# Editing a minibinder against a gammaproteobacterial acyl-CoA thioesterase

The target is an acyl-CoA thioesterase from Gammaproteobacteria.

Target sequence: MCTKPPDYRFRVALHDTDAAGILFFAHLFRYAHDAYETWMESRGFSLAKMIRDADLALPLVHAEADYQRPLRHGDRVEVLVDVAVIGTGSFGIDYRFQSAGGELAASARTAHACIDPRTGAPCRLPVDLHRALSNAMSGSRMRPPQEPAGE

Starting minibinder: MLFYIISNKVFEKYFGDLYKKAKNGILATTMLYYDLEDNPEKYSEEDRKLIKLEADLLQMLIMGRIDAEEANELLKKNGYPDVKIEAIKQ

This is the structural model for those sequences.
């Protein structure tokens, strides 16, 4: 039973596949980025606006993937986005790519650094971004019950 | 799960200062592939050919259609004897 709705959905397009009709490995990261952008936007952070306004840069500084099952032209894929780690000036995102029926087909992880676009220097995560990432990370766990004191 | 290490200088040439530890062939080739797509004039004709070949070979390796030895023979046959792909199991 899935306890989390997917953060993004796509169907594997023909032009994203090789001659055998299997998703070209590099395009996993393009779909991951689409999921990340959608996920960030749902939390109030438009990547397009950040770039346009030169407020903050969040360049990709690490990526990895694990390809467990082929994804084929026409497959419907659901993406689950999770916060893997939060640093002072960086964060990591996990992606799970599930085929119909919830079977894991691939996974990826990315790391993003906070850069001041005017100077190119590292900077701290803004407070509102740090809070949004923290809320998303902790929301995956059930809180222990609380008992009223002195009743 | 298989990792791939690619021993070529193309990634270092275009990204060396940003990514001195890019030993992961999948990551390195992905970054080059999309940067080439977005900035084709940045890349020499020889580098463009190598990037596309590496991407095709990695796709075939990930699919299990060839092994690293076959991929290296294809690199050699296509004029890149100094480029090696190593598959590492975990």
């Amino acid at each position: 039973m899935c306890t989390k709705p997917p953060d993004y959905r796509f169907r594997v397009a023909l032009h994203d596949t090789d001659a055998a009709g299997i998703l070209f490995f590099a395009h996993l990261f393009r779909y991951a980025h689409d999921a990340y952008e959608t996920w960030m936007e749902s939390r109030g952070f438009s990547l397009a606006k950040m770039i346009r306004d030169a407020d903050l840069a969040l360049p990709l500084v690490h990526a990895e993937a694990d390809y467990q099952r082929p994804l084929r032209h026409g497959d419907r894929v659901e993406v689950l986005v999770d916060v893997a780690v939060i640093g002072t000036g960086s964060f990591g995102i996990d992606y799970r790519f599930q085929s119909a029926g919830g079977e894991l087909a691939a996974s990826a992880r990315t790391a993003h650094a906070c850069i001041d676009p005017r100077t190119g220097a590292p900077c701290r995560l803004p407070v509102d971004l740090h809070r949004a990432l923290s809320n998303a990370m902790s929301g995956s766990r059930m809180r222990p019950p609380q008992e009223p004191a002195g009743e | 799960m298989l990792f791939y290490i690619i021993s070529n200088k193309v990634f270092e040439k275009y990204f060396g200062d940003l990514y001195k530890k890019a030993k992961n062939g999948i990551l390195a080739t992905t970054m080059l592939y999309y940067d080439l797509e977005d900035n084709p004039e940045k890349y020499s004709e020889e580098d463009r050919k190598l990037i596309k070949l590496e991407a095709d070979l990695l796709q075939m390796l990930i699919m299990g259609r060839i092994d690293a030895e076959e991929a290296n023979e294809l690199l050699k046959k296509n004029g890149y004897p100094d480029v090696k792909i190593e598959a590492i199991k975990q």

All structures and outcomes here are computed predictions rather than measurements.

## Variant 1: Gln59Met

Binder Gln59, in helix 3, hydrogen-bonds to the target's Asp18 and the backbone of its Leu23 and Phe25. Swapping it for methionine is predicted to weaken binding. No reliable binding pose emerges, plausibly because methionine lacks the amide that makes those bonds. The starting design remains the current lead.

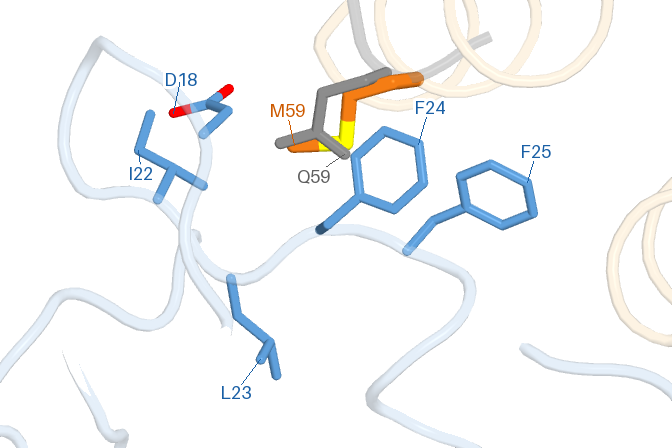
Gln59Met, with the old side chain gray, the new one orange, and target residues including Asp18, Leu23 and Phe25 blue. Only one of the repeated predictions is pictured each time, with dashes for its possible hydrogen bonds; the description keeps to bonds found in a majority of the models.

## Variant 2: Ile26Asn

In binder helix 2, Ile26 rests against the target's Phe25 and Tyr67. Asparagine here is computed to be strongly unfavorable. The binder can no longer be placed with confidence, which suggests that a polar amide is a poor substitute for hydrocarbon beside these aromatic rings.

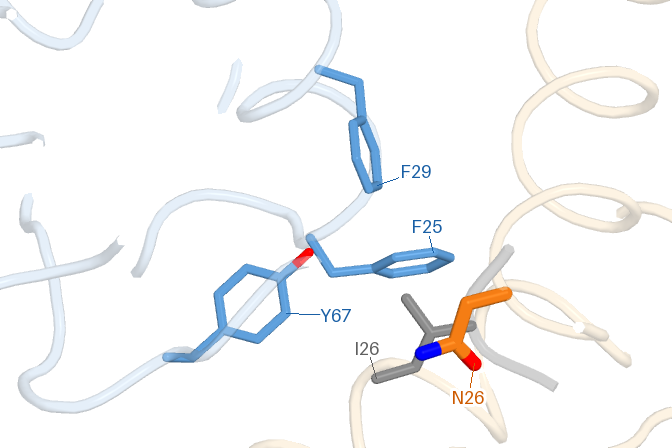
Ile26Asn beside target Phe25, Phe29 and Tyr67.

## Variant 3: Tyr19His/Thr30Gln

Binder Tyr19, in helix 1, touches target Val61, while Thr30 in helix 2 meets target Ala26 and Phe29. Together, the edits are predicted to weaken binding greatly. There is no dependable pose to inspect. Glutamine may be too long, or histidine too polar, but the pairing leaves the cause open.

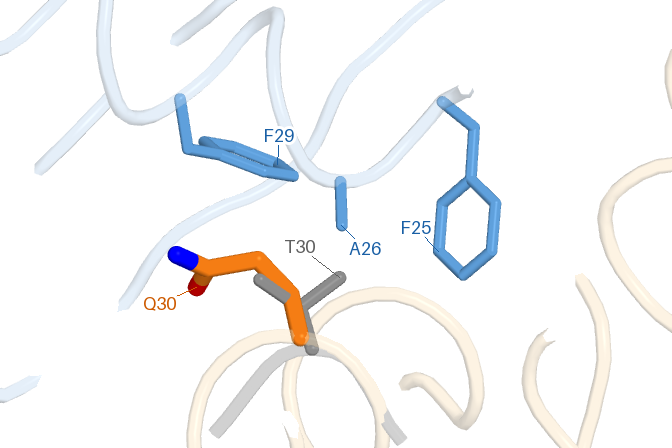
Thr30Gln near target Phe25, Ala26 and Phe29.

## Variant 4: Tyr34Phe/Leu58Met

Binder Tyr34, in helix 2, lies against target Ala26, His27 and Arg30, hydrogen-bonding to the alanine's backbone and to the histidine. Leu58, in helix 3, touches target Phe25. This pair is computed to be favorable and becomes the current lead.

Both new residues keep their packing partners, position 34 loses its hydrogen bonds, and binder Tyr33 gains contact with target Ala26. The hydroxyl appears dispensable, perhaps because its bonds do little to repay the cost of shedding water, though neither edit can take sole credit.

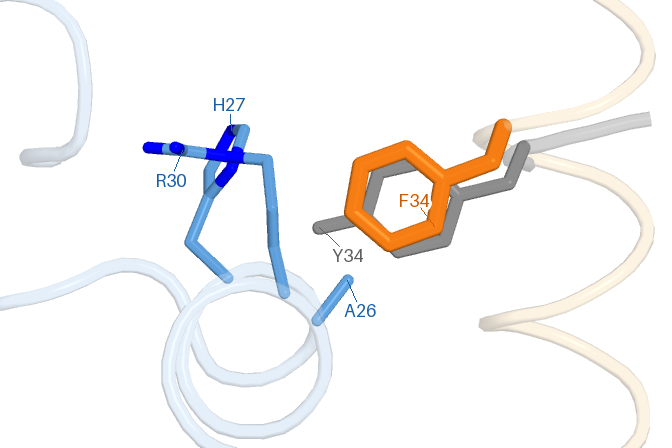
Tyr34Phe with target Ala26, His27 and Arg30.

## Variant 5: Ala55Leu

Ala55, in binder helix 3, sets its methyl group against target Phe24. Leucine is predicted to weaken binding sharply relative to the current lead. No convincing complex results, probably because there is too little room for a large branched side chain.

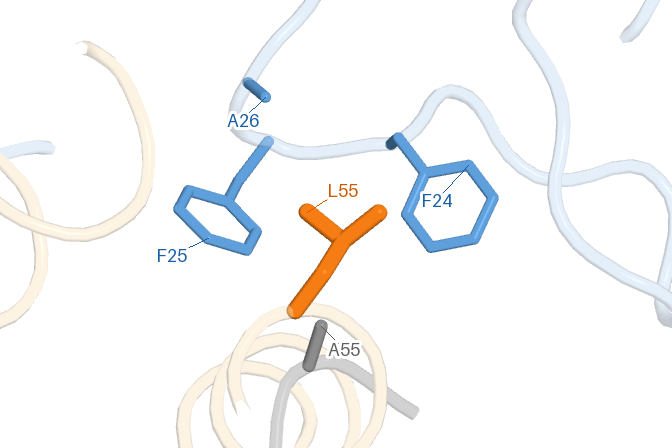
Ala55Leu next to target Phe24, Phe25 and Ala26.

## Variant 6: Tyr33Ser/Arg65Gln

Binder Tyr33, in helix 2, covers target Phe24 and Ala26, and the binder's loop residue Arg65 forms a salt bridge with target Asp18. The combination is computed to be unfavorable. Neither replacement keeps a stable contact, although binder Glu37 gains a salt bridge to target Arg30. Lost aromatic packing, the lost charge pair, or both could be responsible.

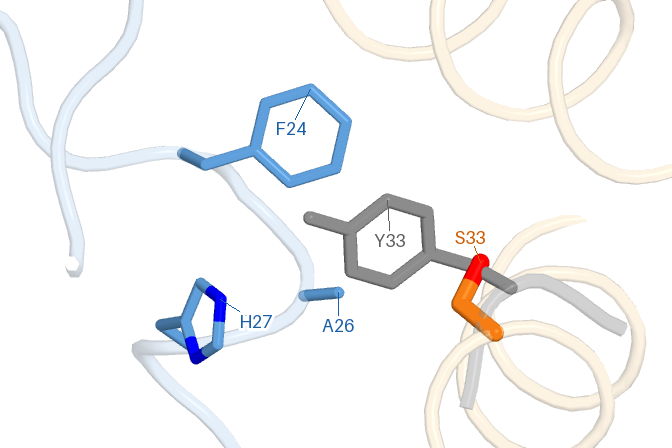
Tyr33Ser alongside target Phe24, Ala26 and His27.

## Variant 7: Leu27Val

Leu27, in binder helix 2, touches His62 and Ala63 on a target strand. With valine, predicted binding is about the same, and the current lead keeps leucine. The shorter side chain reaches only target Ala63, so the histidine contact seems to matter little.

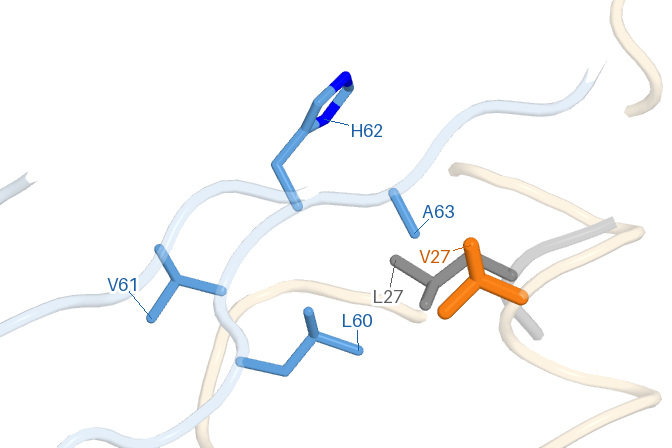
Leu27Val by target Leu60, Val61, His62 and Ala63.

## Variant 8: Gln59Leu/Arg65Tyr

Binder Gln59 and Arg65 both engage target Asp18, and the glutamine also bonds to the nearby target backbone. Replacing both is computed to be highly unfavorable. The pose becomes uncertain. Leucine cannot hydrogen-bond through its side chain and tyrosine has no positive charge, so this polar patch probably goes unsatisfied.

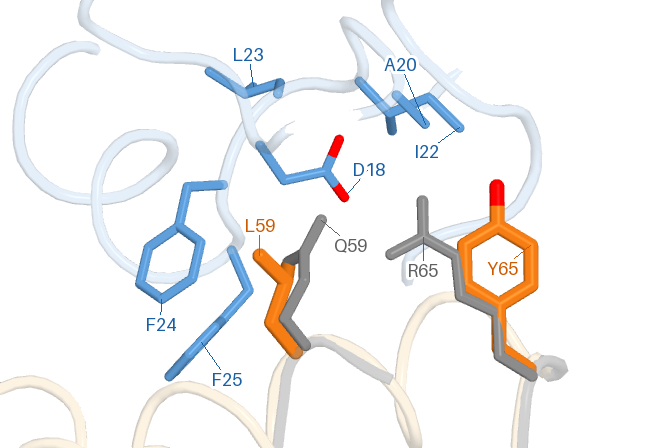
Gln59Leu/Arg65Tyr laid onto the earlier design's pose, near target Asp18, Leu23, Phe24 and Phe25.

## Variant 9: Phe34Leu

In the current lead, Phe34 leans on target Ala26, His27 and Arg30. Leucine is predicted to strengthen binding substantially, and the edit is carried forward.

Leu34 still touches target Ala26 and Arg30 and adds a backbone hydrogen bond to that arginine. Binder Glu37 now hydrogen-bonds to target His27 and pairs with target Arg30, while binder Ile26 and Tyr33 lose contact with target Phe25 and Ala26, respectively. A smaller nonpolar residue may let helix 2 settle where these polar partners can meet.

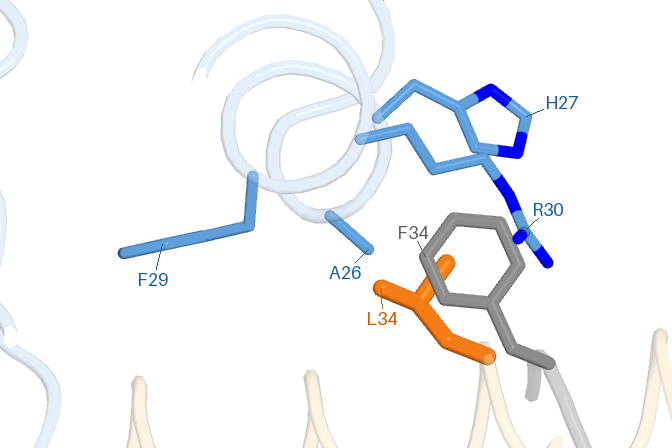
Phe34Leu among target Ala26, His27, Phe29 and Arg30.

## Variant 10: Asn8Ser/Ile62Leu

Asn8 sits in a binder loop without lasting target contact, while Ile62, in helix 3, meets target Phe25 and Tyr67. The variant is computed to be favorable, so both edits join the current lead.

Ser8 also lacks lasting contact, and Leu62 keeps the same partners. Binder Ile26 gains target Ala63 and Glu64, and binder Tyr33 regains target Ala26. Binder Leu34 loses its backbone hydrogen bond, and binder Met63 leaves target Ile22. Leucine's different branching may adjust the fit, but the edits are not tested separately.

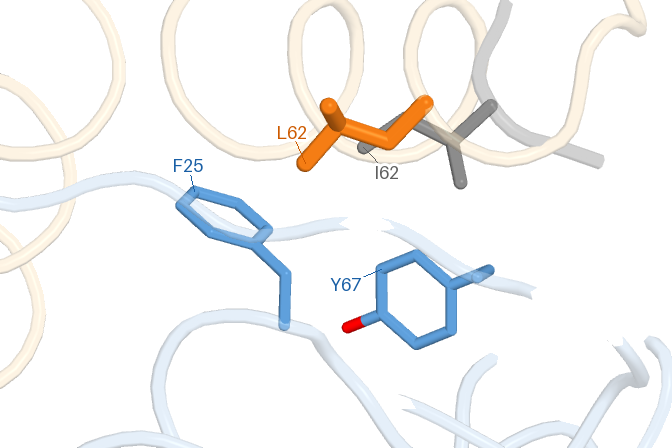
Ile62Leu with target Phe25 and Tyr67.

## Variant 11: Gln59Met/Arg65Lys

Binder Gln59 still bonds to target Asp18, Leu23 and Phe25, and binder Arg65 pairs with the same aspartate. These edits are predicted to weaken binding. Met59 nestles against target Ile22, Phe24 and Phe25 without hydrogen bonds, and Lys65 finds no consistent partner. Nonpolar contact and a retained charge apparently cannot replace the original polar geometry.

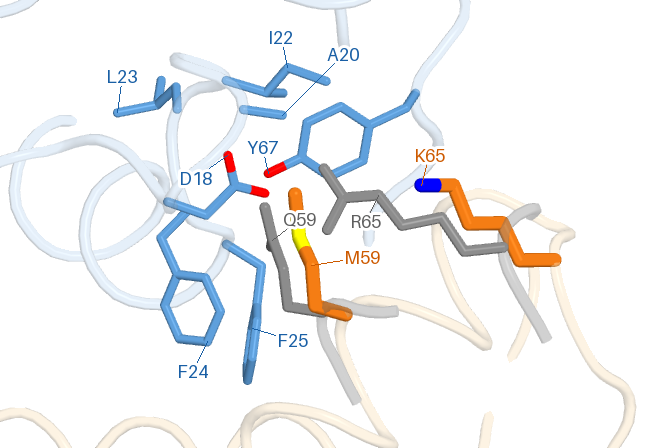
Gln59Met/Arg65Lys near target Asp18, Ile22, Phe24 and Phe25.

## Variant 12: Ala55Gly/Leu62Phe

On binder helix 3, Ala55 contacts target Phe24 and Phe25, and Leu62 contacts target Phe25 and Tyr67. The result is computed to be unfavorable. Gly55 only grazes its partners, Phe62 keeps those of leucine, and binder Gln59 loses its packing against target Phe25. Glycine may leave a gap or loosen the helix, and the bulkier ring could also contribute.

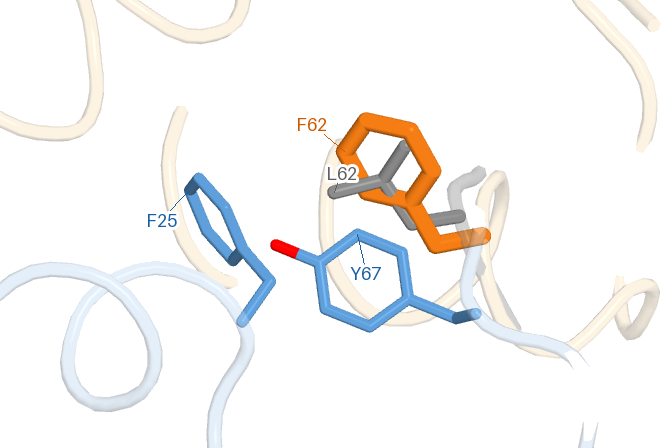
Leu62Phe beside target Phe25 and Tyr67.

## Variant 13: Met1Trp

The binder's N-terminal Met1 touches target Asp66. Tryptophan is predicted to weaken binding, even though it spreads over target Glu64 through Asp66 and Ser107 through Arg109. The contacts do not explain this result.

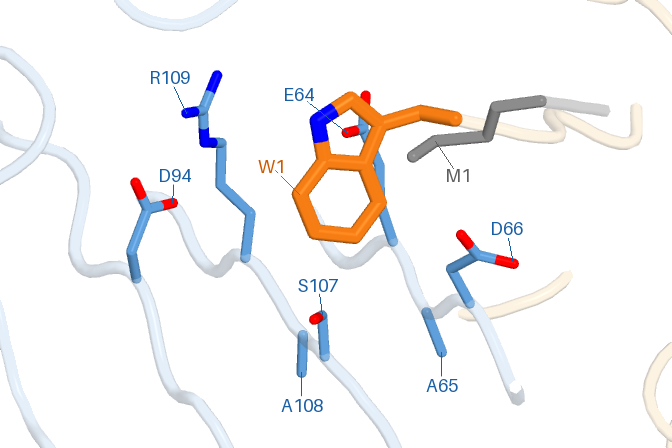
Met1Trp, with the old binder laid onto the new pose, near target Glu64, Asp66, Ser107 and Arg109.

## Variant 14: Glu37Asn

Glu37, in binder helix 2, hydrogen-bonds to target His27 and forms a salt bridge with target Arg30. Asparagine is computed to be roughly neutral and is not kept. It merely brushes target His27, and binder Asp38 also loses its bridge to target Arg30. Binder Tyr33 now reaches the histidine, which may compensate, or these charge pairs may contribute little.

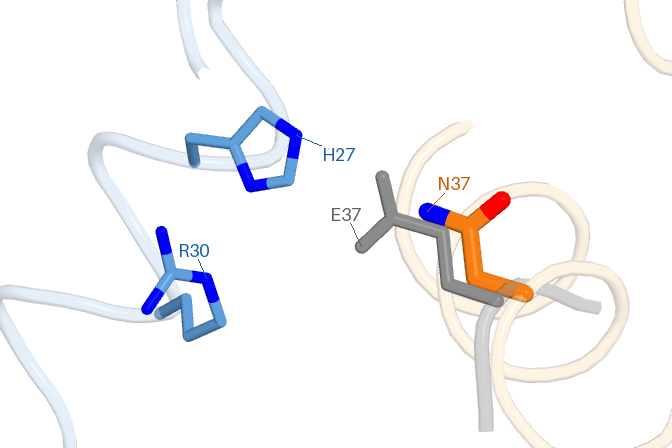
Glu37Asn with target His27 and Arg30.

## Variant 15: Asn24Leu/Glu37Tyr

Asn24, in a binder loop, hydrogen-bonds to the backbone of target Ala63, while binder Glu37 engages target His27 and Arg30. Changing both is predicted to weaken binding severely. Leu24 hardly reaches target His62 and Ala63, and Tyr37 retains only packing with target His27. Since position 37 tolerates asparagine, the lost backbone bond is a reasonable suspect, although tyrosine's bulk could also hurt.

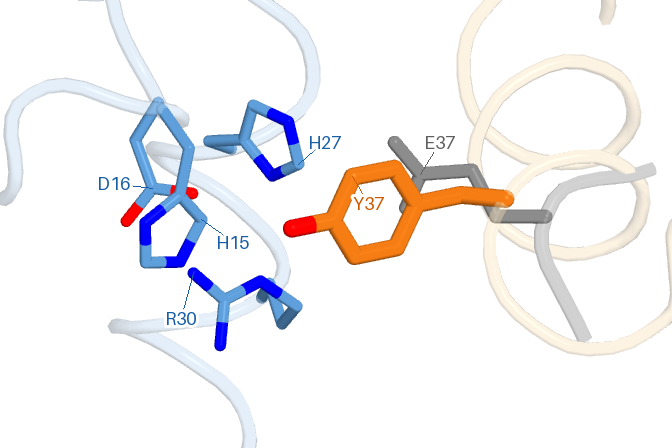
Glu37Tyr near target His15, Asp16, His27 and Arg30.

## Variant 16: Asn24Asp/Leu34Lys

Binder Asn24 bonds to the target's Ala63 backbone, and binder Leu34 sits against target Ala26 and Arg30. Introducing these charges is computed to be very unfavorable. Asp24 keeps the backbone bond and adds a hydrogen bond to target His62, whereas Lys34 scarcely meets its partners. Lost packing and repulsion from target Arg30 make lysine the likelier cause, without clearing aspartate.

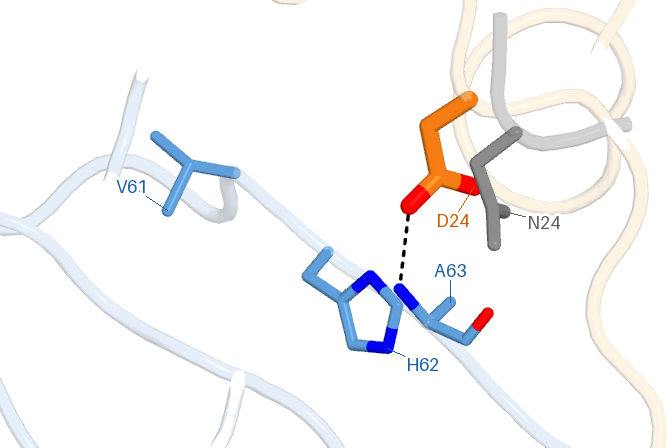
Asn24Asp beside target Val61, His62 and Ala63.

## Variant 17: Thr29Val/Arg65Glu

Thr29, in binder helix 2, touches target Phe25, and binder Arg65 pairs with target Asp18. This variant is predicted to weaken binding. Val29 preserves the ring contact, but Glu65 has no stable partner. Charge reversal near the aspartate is a plausible reason, though the valine's effect is not isolated.

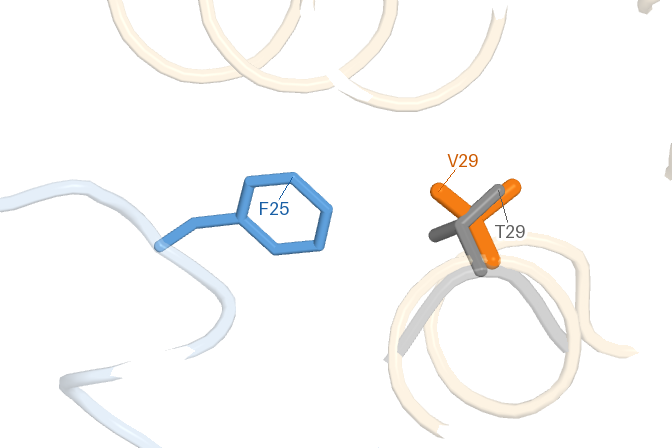
Thr29Val next to target Phe25.

## What the predictions favor

The best design overall is variant 10, which carries Asn8Ser/Tyr34Leu/Leu58Met/Ile62Leu. Its interface is confidently modelled, and its predicted binding is much stronger than at the start.

Final sequence: MLFYIISSKVFEKYFGDLYKKAKNGILATTMLYLDLEDNPEKYSEEDRKLIKLEADLMQMLLMGRIDAEEANELLKKNGYPDVKIEAIKQ

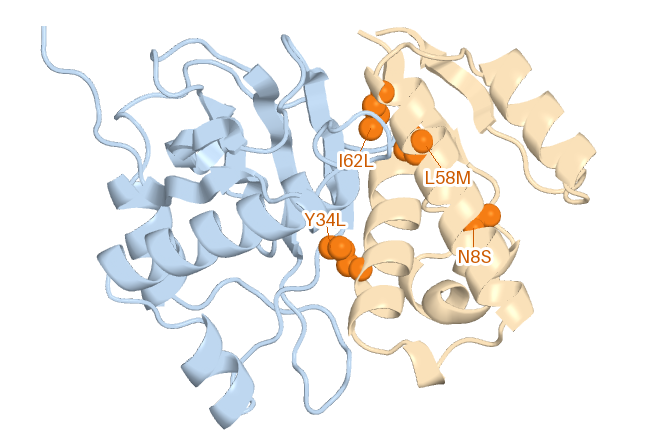
The final complex, with the target pale blue, the binder pale orange, and side chains that differ from the start as orange spheres.

The predictions favor closely fitting, largely nonpolar side chains over the target's Phe24, Phe25, Ala26, Phe29 and Tyr67. On the binder, that means hydrophobic Ile26, small Ala55, and leucine rather than a ring at position 34. Thr30, Tyr33, Met58 and Leu62 complete this surface, though their evidence comes from paired edits.

The clearest polar preference is binder Gln59, whose amide meets target Asp18 and the nearby backbone. Paired edits also support keeping binder Arg65 by that aspartate and binder Asn24 at the target's Ala63 backbone. Binder positions 27 and 37 tolerate modest shortening.

The predictions argue against a polar residue at binder position 26, bulk at 55, nonpolar replacements at 59 and tryptophan at 1, and more tentatively against glycine at 55, positive charge at 34 and negative charge at 65.